Side-chain substitutions in a minibinder against a bacterial acetyltransferase

The starting design is a 90-residue minibinder that lays its second helix against a largely helical surface of its target, the dihydrolipoyllysine-residue acetyltransferase component of a bacterial pyruvate dehydrogenase complex. All structures here are modelled, and every verdict on binding is a prediction drawn from the modelled interface, with nothing measured.

Target sequence: MRRRIAEGLVRSYTTAVHYTYVEQIDVTRLVELRNQAKAAAQQQGVSLSYLPFIIKAVCHALKRFPIVNAELDEANGRIILKQRYHVGVAAATPQGLMVPVIHDADTLSLLDIAREVARLGEGAKAGSLSRDELSGSTFSVTSLGSIGGVLATPILNYPEVGILGVHAIRKVPVVTDDDQIGIGHIMNLSVSFDHRVVDGFEGASFLQEVRRFLEDPTLLLLAGI

Starting binder sequence: MSIKEILKILMKMVKKGSKPSDLDDMAFLVIVQFKPESDSSSSSSSSSSDSDDDKKIAKLLVELFFAISSNDPSPKKLEKLIRKIMKILR

This is the structural model for those sequences.
């Protein structure tokens, strides 16, 4: 198990040209919205974490920046733009690292994504996920902040060309728009790209789109217009 | 954004035939944002009719949410429910 993971990571690191872009996201409004929404989600039998909001924002950003939802076809010198939006959610389990996949994540509502996160998480712990549920992602998200730390530079799930690292939310002093000291809720996001496919402007623009939705999550829920 | 503005957008989405997942997200946003009693600085006295309207709106919002989430949503039923809610809000 550990040997196969190491071989995959070595292949990814030595094949793709990794670079990482980092941003601090003020998620104060997201914390407020999620807290307000918890009771409504629980009435539908759903435990609503922050991850469904992040996945939904990623899907919108992937549609706006298709180069991030791609694969390099080295044999033919082509970049293949994927037409489906399958989001892998990396999970550590007693059996090792797994990447359960939310297929067609762009077609799901916020609560449906939350249901899939819970279902896949339980299946990963139980070792009951099928091969189809563990393959076919076009972009991946990984939670990197459960232990602590400021940020990490995640290794791509080859042959994907992008992976988003999600870090813990922290209360910090911030300067408000009227130059006062307030309390902010900051989430660090890091995104690694294959620089053979995604240039610096494209990668930065992708993360800024994710940031835009997470800093104003009402806009995220309105994005269907 | 006010609940009235969100409901106007939702009405347009229903008439347009928007995706069910987009309608679900909008209906969820409406429910999350609805506050039946205002603790605002506006001191307009609450009357029993204002409290009754909040209860009617809350009941209609739940009905709207379940109608959108059903296996067979009727656009006419959704439009009718949205109009009912907006009439009370005016």
């Amino acid at each position: 198990m550990r040997r196969r993971i190491a071989e995959g990571l070595v292949r990814s690191y030595t094949t793709a040209v990794h670079y990482t872009y980092v941003e601090q996201i003020d998620v104060t409004r997201l914390v407020e919205l999620r807290n307000q929404a918890k009771a409504a989600a629980q009435q539908q039998g759903v435990s609503l974490s922050y991850l469904p909001f992040i996945i939904k924002a990623v899907c919108h950003a992937l549609k706006r920046f298709p180069i991030v939802n791609a694969e390099l076809d080295e044999a033919n010198g082509r970049i293949i733009l994927k037409q489906r939006y399958h989001v892998g959610v990396a999970a550590a389990t007693p059996q090792g690292l797994m990447v359960p996949v939310i297929h067609d994540a762009d077609t799901l509502s916020l609560l449906d994504i939350a249901r899939e996160v819970a279902r896949l998480g339980e299946g990963a712990k139980a070792g009951s996920l099928s091969r189809d549920e563990l393959s076919g992602s076009t972009f991946s998200v990984t939670s990197l902040g459960s232990i602590g730390g400021v940020l990490a530079t995640p290794i791509l799930n080859y042959p994907e060309v992008g992976i988003l690292g999600v870090h813990a939310i922290r209360k910090v002093p911030v300067v408000t728009d009227d130059d006062q000291i307030g309390i902010g809720h900051i989430m660090n996001l890091s995104v690694s790209f294959d620089h053979r496919v995604v240039d610096g402007f494209e990668g930065a623009s992708f993360l800024q789109e994710v940031r835009r939705f997470l800093e104003d999550p009402t806009l995220l829920l309105l994005a269907g217009i | 954004m006010s609940i009235k503005e969100i409901l106007k957008i939702l009405m347009k989405m229903v008439k347009k035939g928007s995706k069910p997942s987009d309608l679900d997200d909008m209906a969820f946003l409406v429910i999350v944002q609805f506050k039946p009693e205002s603790d605002s600085s506006s001191s307009s006295s609450s009357s029993s009719s204002d409290s009754d309207d909040d209860k009617k709106i809350a009941k209609l919002l739940v009905e709207l949410f379940f109608a959108i989430s059903s296996n067979d949503p009727s656009p006419k039923k959704l439009e009718k429910l949205i109009r009912k809610i907006m009439k009370i809000l005016r």

Along the binder's second helix, Ser21, Asp24 and Asp25 meet the target's stretch from Thr107 to Leu110, Phe28 and Val32 lie against the target helix bearing Ala37, and Asp22, Met26 and Leu29 face the target's C-terminal end. The binder's Met1 and Ile9 also reach that end, while Phe65, on its third helix, rests against the target's Gln44 and Leu111. Each design below makes one substitution in the baseline, meaning the highest-ranked binder up to that point, and is compared with it.

Val62Asn, in the binder's third helix, is predicted to bind far more tightly. Valine makes no steady contact with the target, and asparagine only grazes the target's Gln44. Elsewhere, the binder's Phe28 gains a contact with the target's Ala41. A polar amide may suit the neighbourhood of a glutamine, and the binder may settle a little differently, but these small changes do not explain so large a gain. Asn62 enters the baseline.

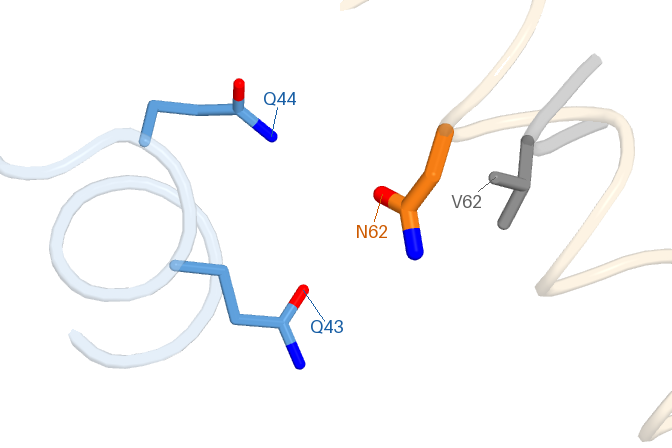
Val62Asn beside the target's Gln43 and Gln44, with the old side chain in gray, the new one in orange and target residues in blue. These views use one predicted model apiece and draw its polar contacts as dashes; the text goes by what most predictions agree on, which may be fewer bonds.

Asp24Gln, in the second helix, ranks better. Both side chains lie against the target's Ser109 and hydrogen-bond to it, so the contacts are alike and the difference is charge. In the starting model Asp24 sits close to the target's Asp112, and a neutral amide plausibly relieves that repulsion while keeping the hydrogen bond. Gln24 is carried forward alongside Asn62.

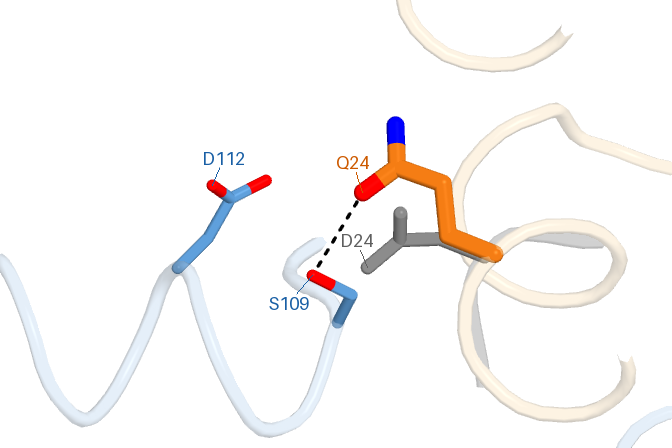
Asp24Gln with the target's Ser109 and Asp112.

Gln33Lys, farther along the same helix, ranks about the same. Neither residue holds a steady contact with the target, so the added positive charge has no evident partner. The baseline keeps Gln33.

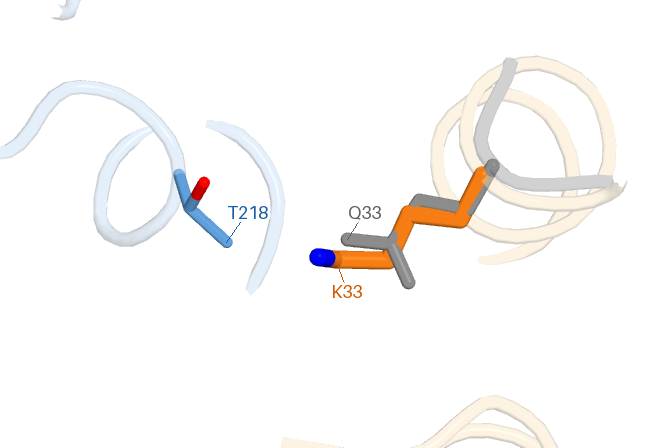
Gln33Lys with the target's Thr218.

With Met13Ala, in the first helix, the design is expected to be a stronger binder. Methionine and alanine alike only brush the target's terminal Ile225. The new contacts appear elsewhere: the binder's Lys19 hydrogen-bonds to the backbone of the target's Asp106, and the binder's Met26 reaches Ile225. Removing bulk may let neighbouring parts of the binder settle closer to the target. Ala13 joins the baseline.

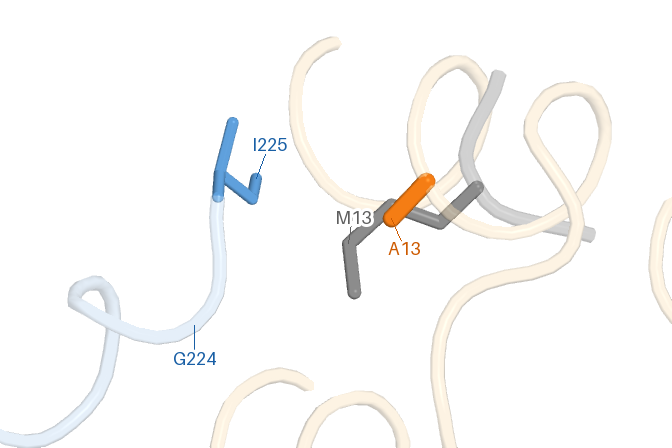
Met13Ala near the target's Gly224 and Ile225.

Leu29Glu, in the second helix, is predicted to bind far more weakly. Leucine nestles against the target's Thr218, Leu221 and Leu222, whereas the glutamate variant cannot be placed on the target with confidence. The likely cause is the cost of stripping water from a carboxylate and burying it on a mostly nonpolar patch with no compensating charge. Leu29 stays.

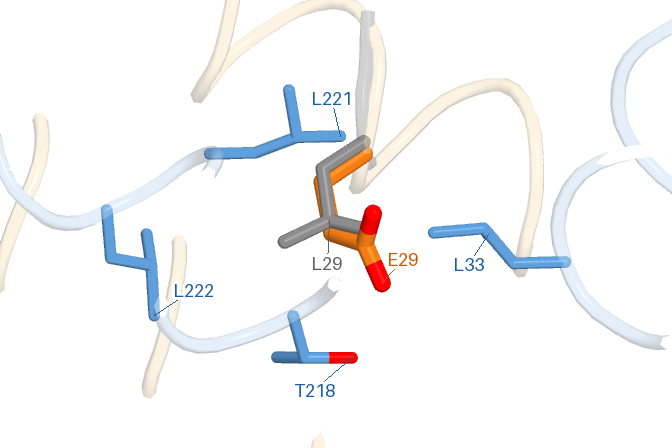
Leu29Glu laid onto the earlier design's pose, with the target's Leu33, Thr218, Leu221 and Leu222.

Ser18Gln, in the loop between the first two helices, leaves the ranking essentially unchanged. Serine has no steady partner on the target, while the longer glutamine forms a hydrogen bond to the backbone of the target's Gly224. Such a bond at the edge of an interface may do little more than replace one made with water. The substitution is not kept.

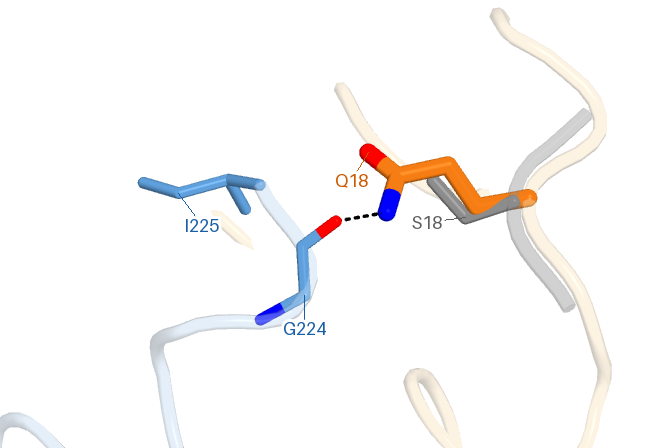
Ser18Gln near the target's Gly224 and Ile225.

For Phe65Tyr, in the third helix, predicted binding is about the same. Either ring rests against the target's Gln44, so the added hydroxyl seems to be accommodated without being useful. The hydrogen bond from the binder's Gln24 to the target's Ser109 disappears in this model, with no clear net cost. Phe65 remains.

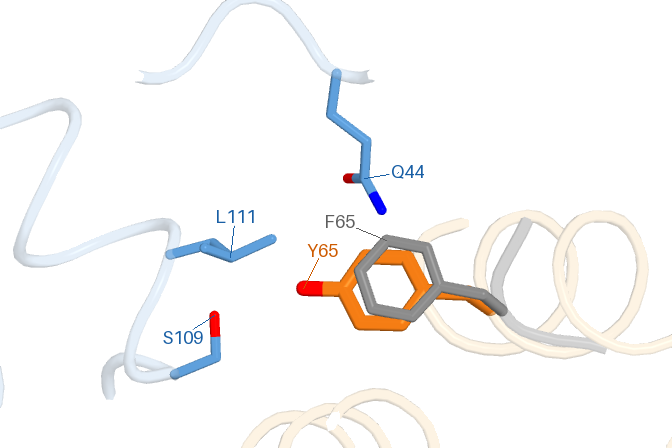
Phe65Tyr with the target's Gln44, Ser109 and Leu111.

Ser47Pro, in the binder's long serine-rich loop, ranks level with the baseline. Proline restricts the backbone, but neither it nor serine has a lasting contact with the target, and stiffening this spot appears not to matter to the interface. The baseline retains serine.

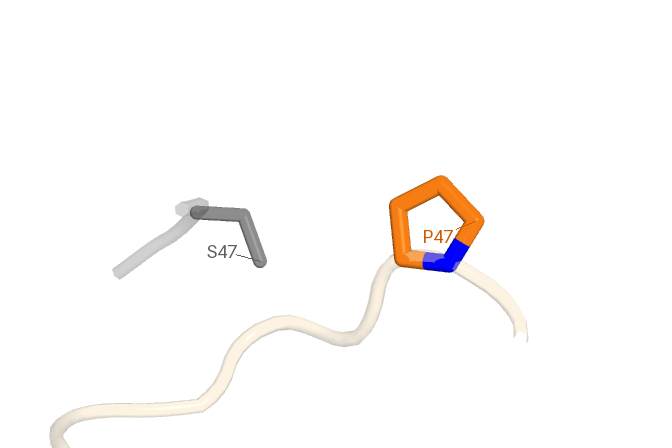
Ser47Pro with the old binder laid onto the new pose and no target residue close enough to be drawn.

Gln33Lys, now made in a baseline that contains Ala13, again ranks about the same. This time both glutamine and lysine skim the target's Thr218. So light a touch on an uncharged residue presumably offers lysine no advantage, and Gln33 stays in place.

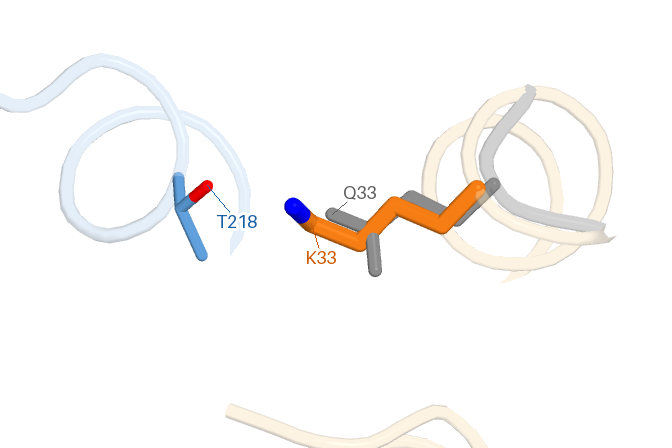
Gln33Lys in the Ala13 background, with the target's Thr218.

Ile9Val, in the first helix, is expected to bind about as well as the baseline. Isoleucine lies against the target's Leu222 and Ile225, while valine, one carbon smaller, keeps only a faint contact with Leu222. Since the lost packing makes no clear difference, it is probably a minor part of the interface. Ile9 is retained.

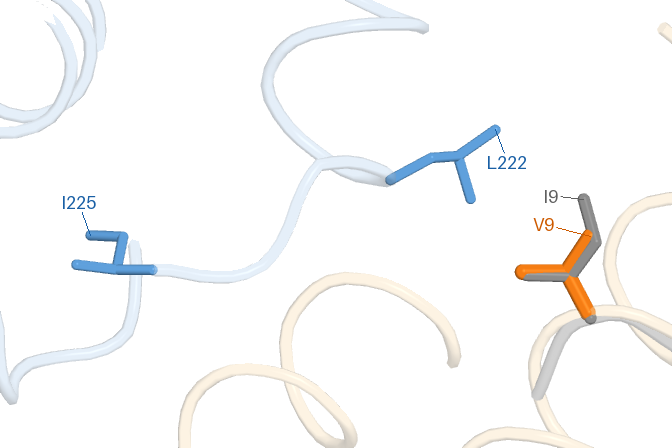
Ile9Val with the target's Leu222 and Ile225.

Asp25Leu, in the second helix, ranks far worse. Aspartate fits against the target's Lys56, Ser109 and Leu221, forming a salt bridge with Lys56 and a hydrogen bond to the backbone of Leu110. With leucine, the model finds no reliable binding arrangement. Leucine is roughly similar in shape but can make neither polar interaction, so it would probably leave the target's charged amine and backbone group covered and without a partner. The baseline keeps Asp25.

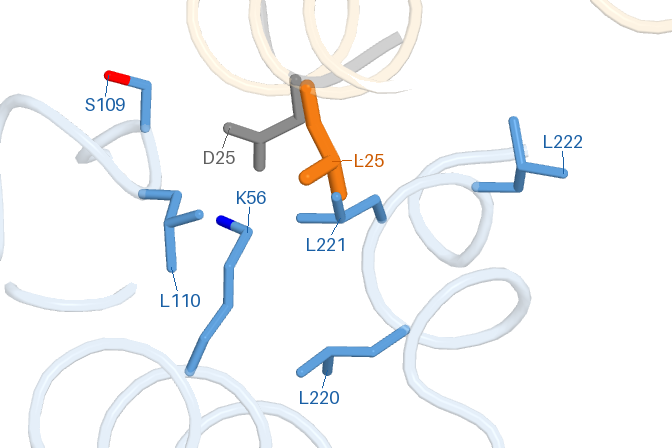
Asp25Leu laid onto the earlier design's pose, with the target's Lys56, Ser109, Leu110, Leu220, Leu221 and Leu222.

Leu29Tyr is predicted to bind about as tightly as the baseline. Tyrosine covers the same target residues as leucine: Thr218, Leu221 and Leu222. Taken with the glutamate result, this suggests that the patch calls for a substantial nonpolar surface, which either an aliphatic chain or an aromatic ring can supply. Leucine is kept.

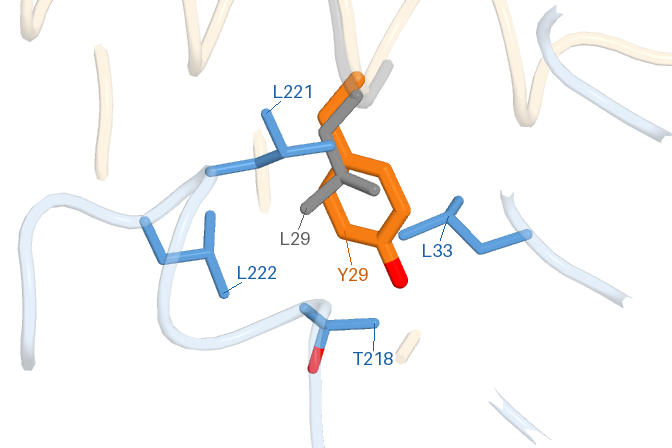
Leu29Tyr with the target's Leu33, Thr218, Leu221 and Leu222.

Asp22Ala, early in the second helix, makes no appreciable difference to the ranking. Both residues sit against the target's Gly224, a contact that seems not to need the carboxylate. Asp22 and Asp25 are about a helical turn apart, yet only Asp25 has a salt bridge to the target to lose. Alanine is not adopted here.

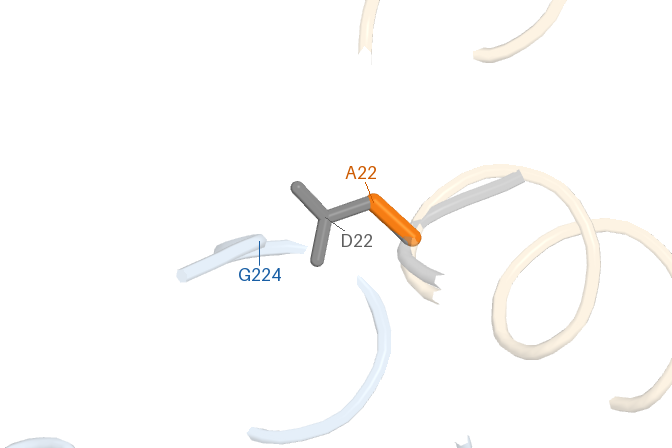
Asp22Ala beside the target's Gly224.

With Lys16Met, at the end of the first helix, the design ranks much as before. Lysine makes only glancing contact with the target's Ile225, and methionine makes no steady contact at all. A more hydrophobic side chain presumably gains little unless it actually settles onto the target. Lys16 stays.

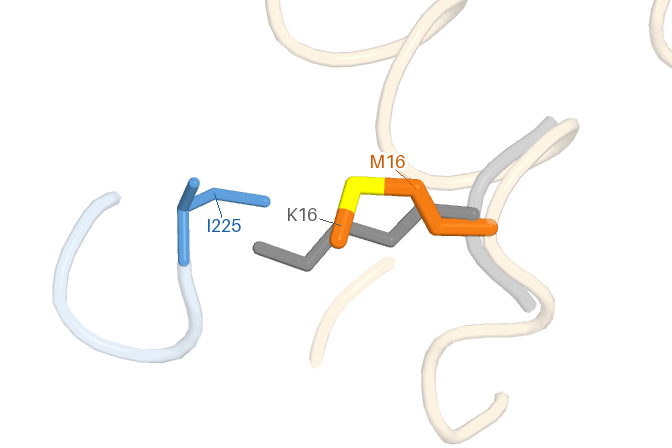
Lys16Met near the target's Ile225.

Ile6Val, also in the first helix, is expected to be neither a stronger nor a weaker binder. Both side chains just reach the target's Leu222. On the second helix, the binder's Phe28 picks up the target's Leu48 while the binder's Leu29 loses the target's Thr218, small shifts that may offset each other. The baseline retains Ile6.

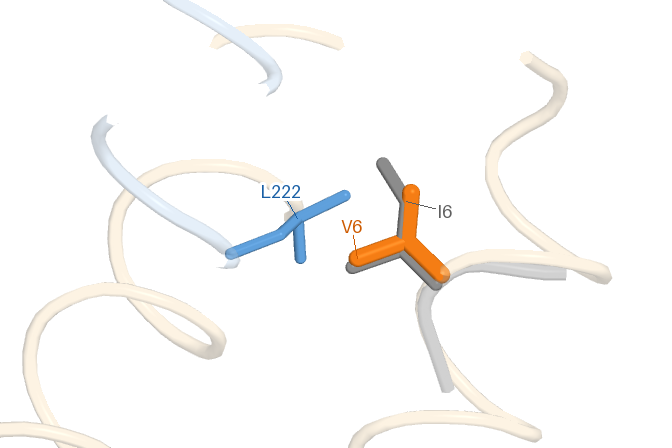
Ile6Val near the target's Leu222.

Gln33Tyr ranks on a par with the baseline. Where glutamine only brushes the target's Thr218, tyrosine hydrogen-bonds to it and lays its ring against the target's Leu33, which the binder's Leu29 now contacts too. The interface looks richer, and the contacts do not explain why the ranking fails to follow. Gln33 remains.

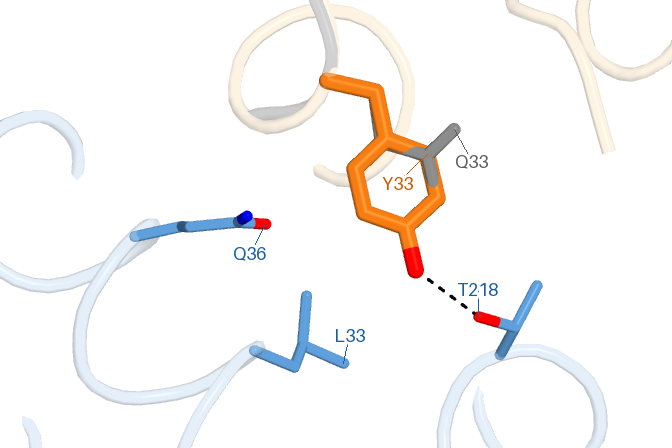
Gln33Tyr with the target's Leu33, Gln36 and Thr218.

Ala13Val is predicted to bind more weakly. Valine, like alanine, only grazes the target's Ile225, so direct contact does not account for the loss. Alanine has now outranked both methionine and valine, which suggests that this position prefers little bulk; valine's branching next to the backbone is also less favorable in a helix. Ala13 is kept.

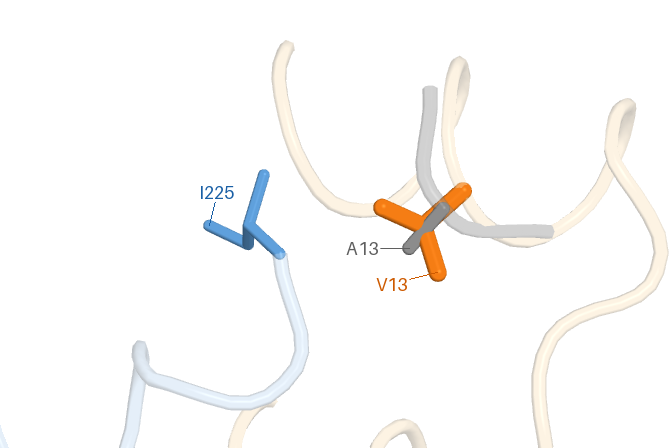
Ala13Val near the target's Ile225.

Phe28Lys, in the second helix, is expected to be a far weaker binder. The phenylalanine ring fits among the target's Ala37, Ala40, Ala41, Leu110 and Leu111, and the lysine variant yields no trustworthy placement on the target. A slender, flexible chain probably cannot fill this nonpolar hollow as the ring does, and its charged tip would be costly to bury there. Phe28 stays.

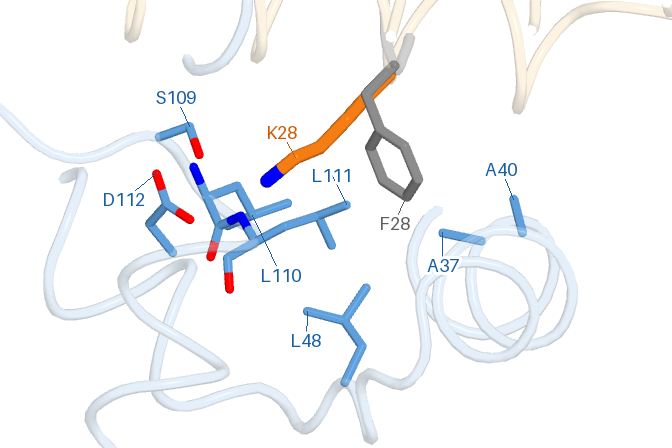
Phe28Lys laid onto the earlier design's pose, with the target's Ala37, Ala40, Leu48, Ser109, Leu110, Leu111 and Asp112.

The best design overall is Met13Ala/Asp24Gln/Val62Asn. It ranks far better than the starting design, and its interface is predicted with confidence.

Final binder sequence: MSIKEILKILMKAVKKGSKPSDLQDMAFLVIVQFKPESDSSSSSSSSSSDSDDDKKIAKLLNELFFAISSNDPSPKKLEKLIRKIMKILR

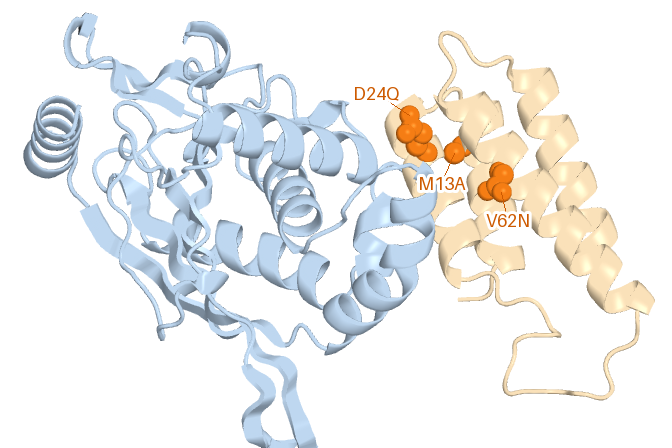
The whole final complex, with the target in pale blue, the binder in pale orange and the side chains that differ from the start as orange spheres.

Against this target, the predictions favor an interface carried by positions 25, 28 and 29 of the binder's second helix. Position 25 wants aspartate, paired with the target's Lys56 and the backbone of Leu110. Position 28 wants a large nonpolar side chain such as phenylalanine between the target's alanine-rich helix and its Leu110 and Leu111. Position 29 accepts leucine or tyrosine over the target's Thr218, Leu221 and Leu222.

Around that core, the models prefer neutral glutamine at binder position 24, near the target's acidic Asp112, a small alanine at position 13, and asparagine at position 62, though the reason for the last is unclear. The substitutions tried at positions 6, 9, 16, 18, 22, 33, 47 and 65 make little predicted difference, even when they add a hydrogen bond. What the predictions advise against is extra bulk at position 13 and, above all, a charge on the nonpolar patches under positions 28 and 29 or a hydrophobic replacement for the aspartate at position 25.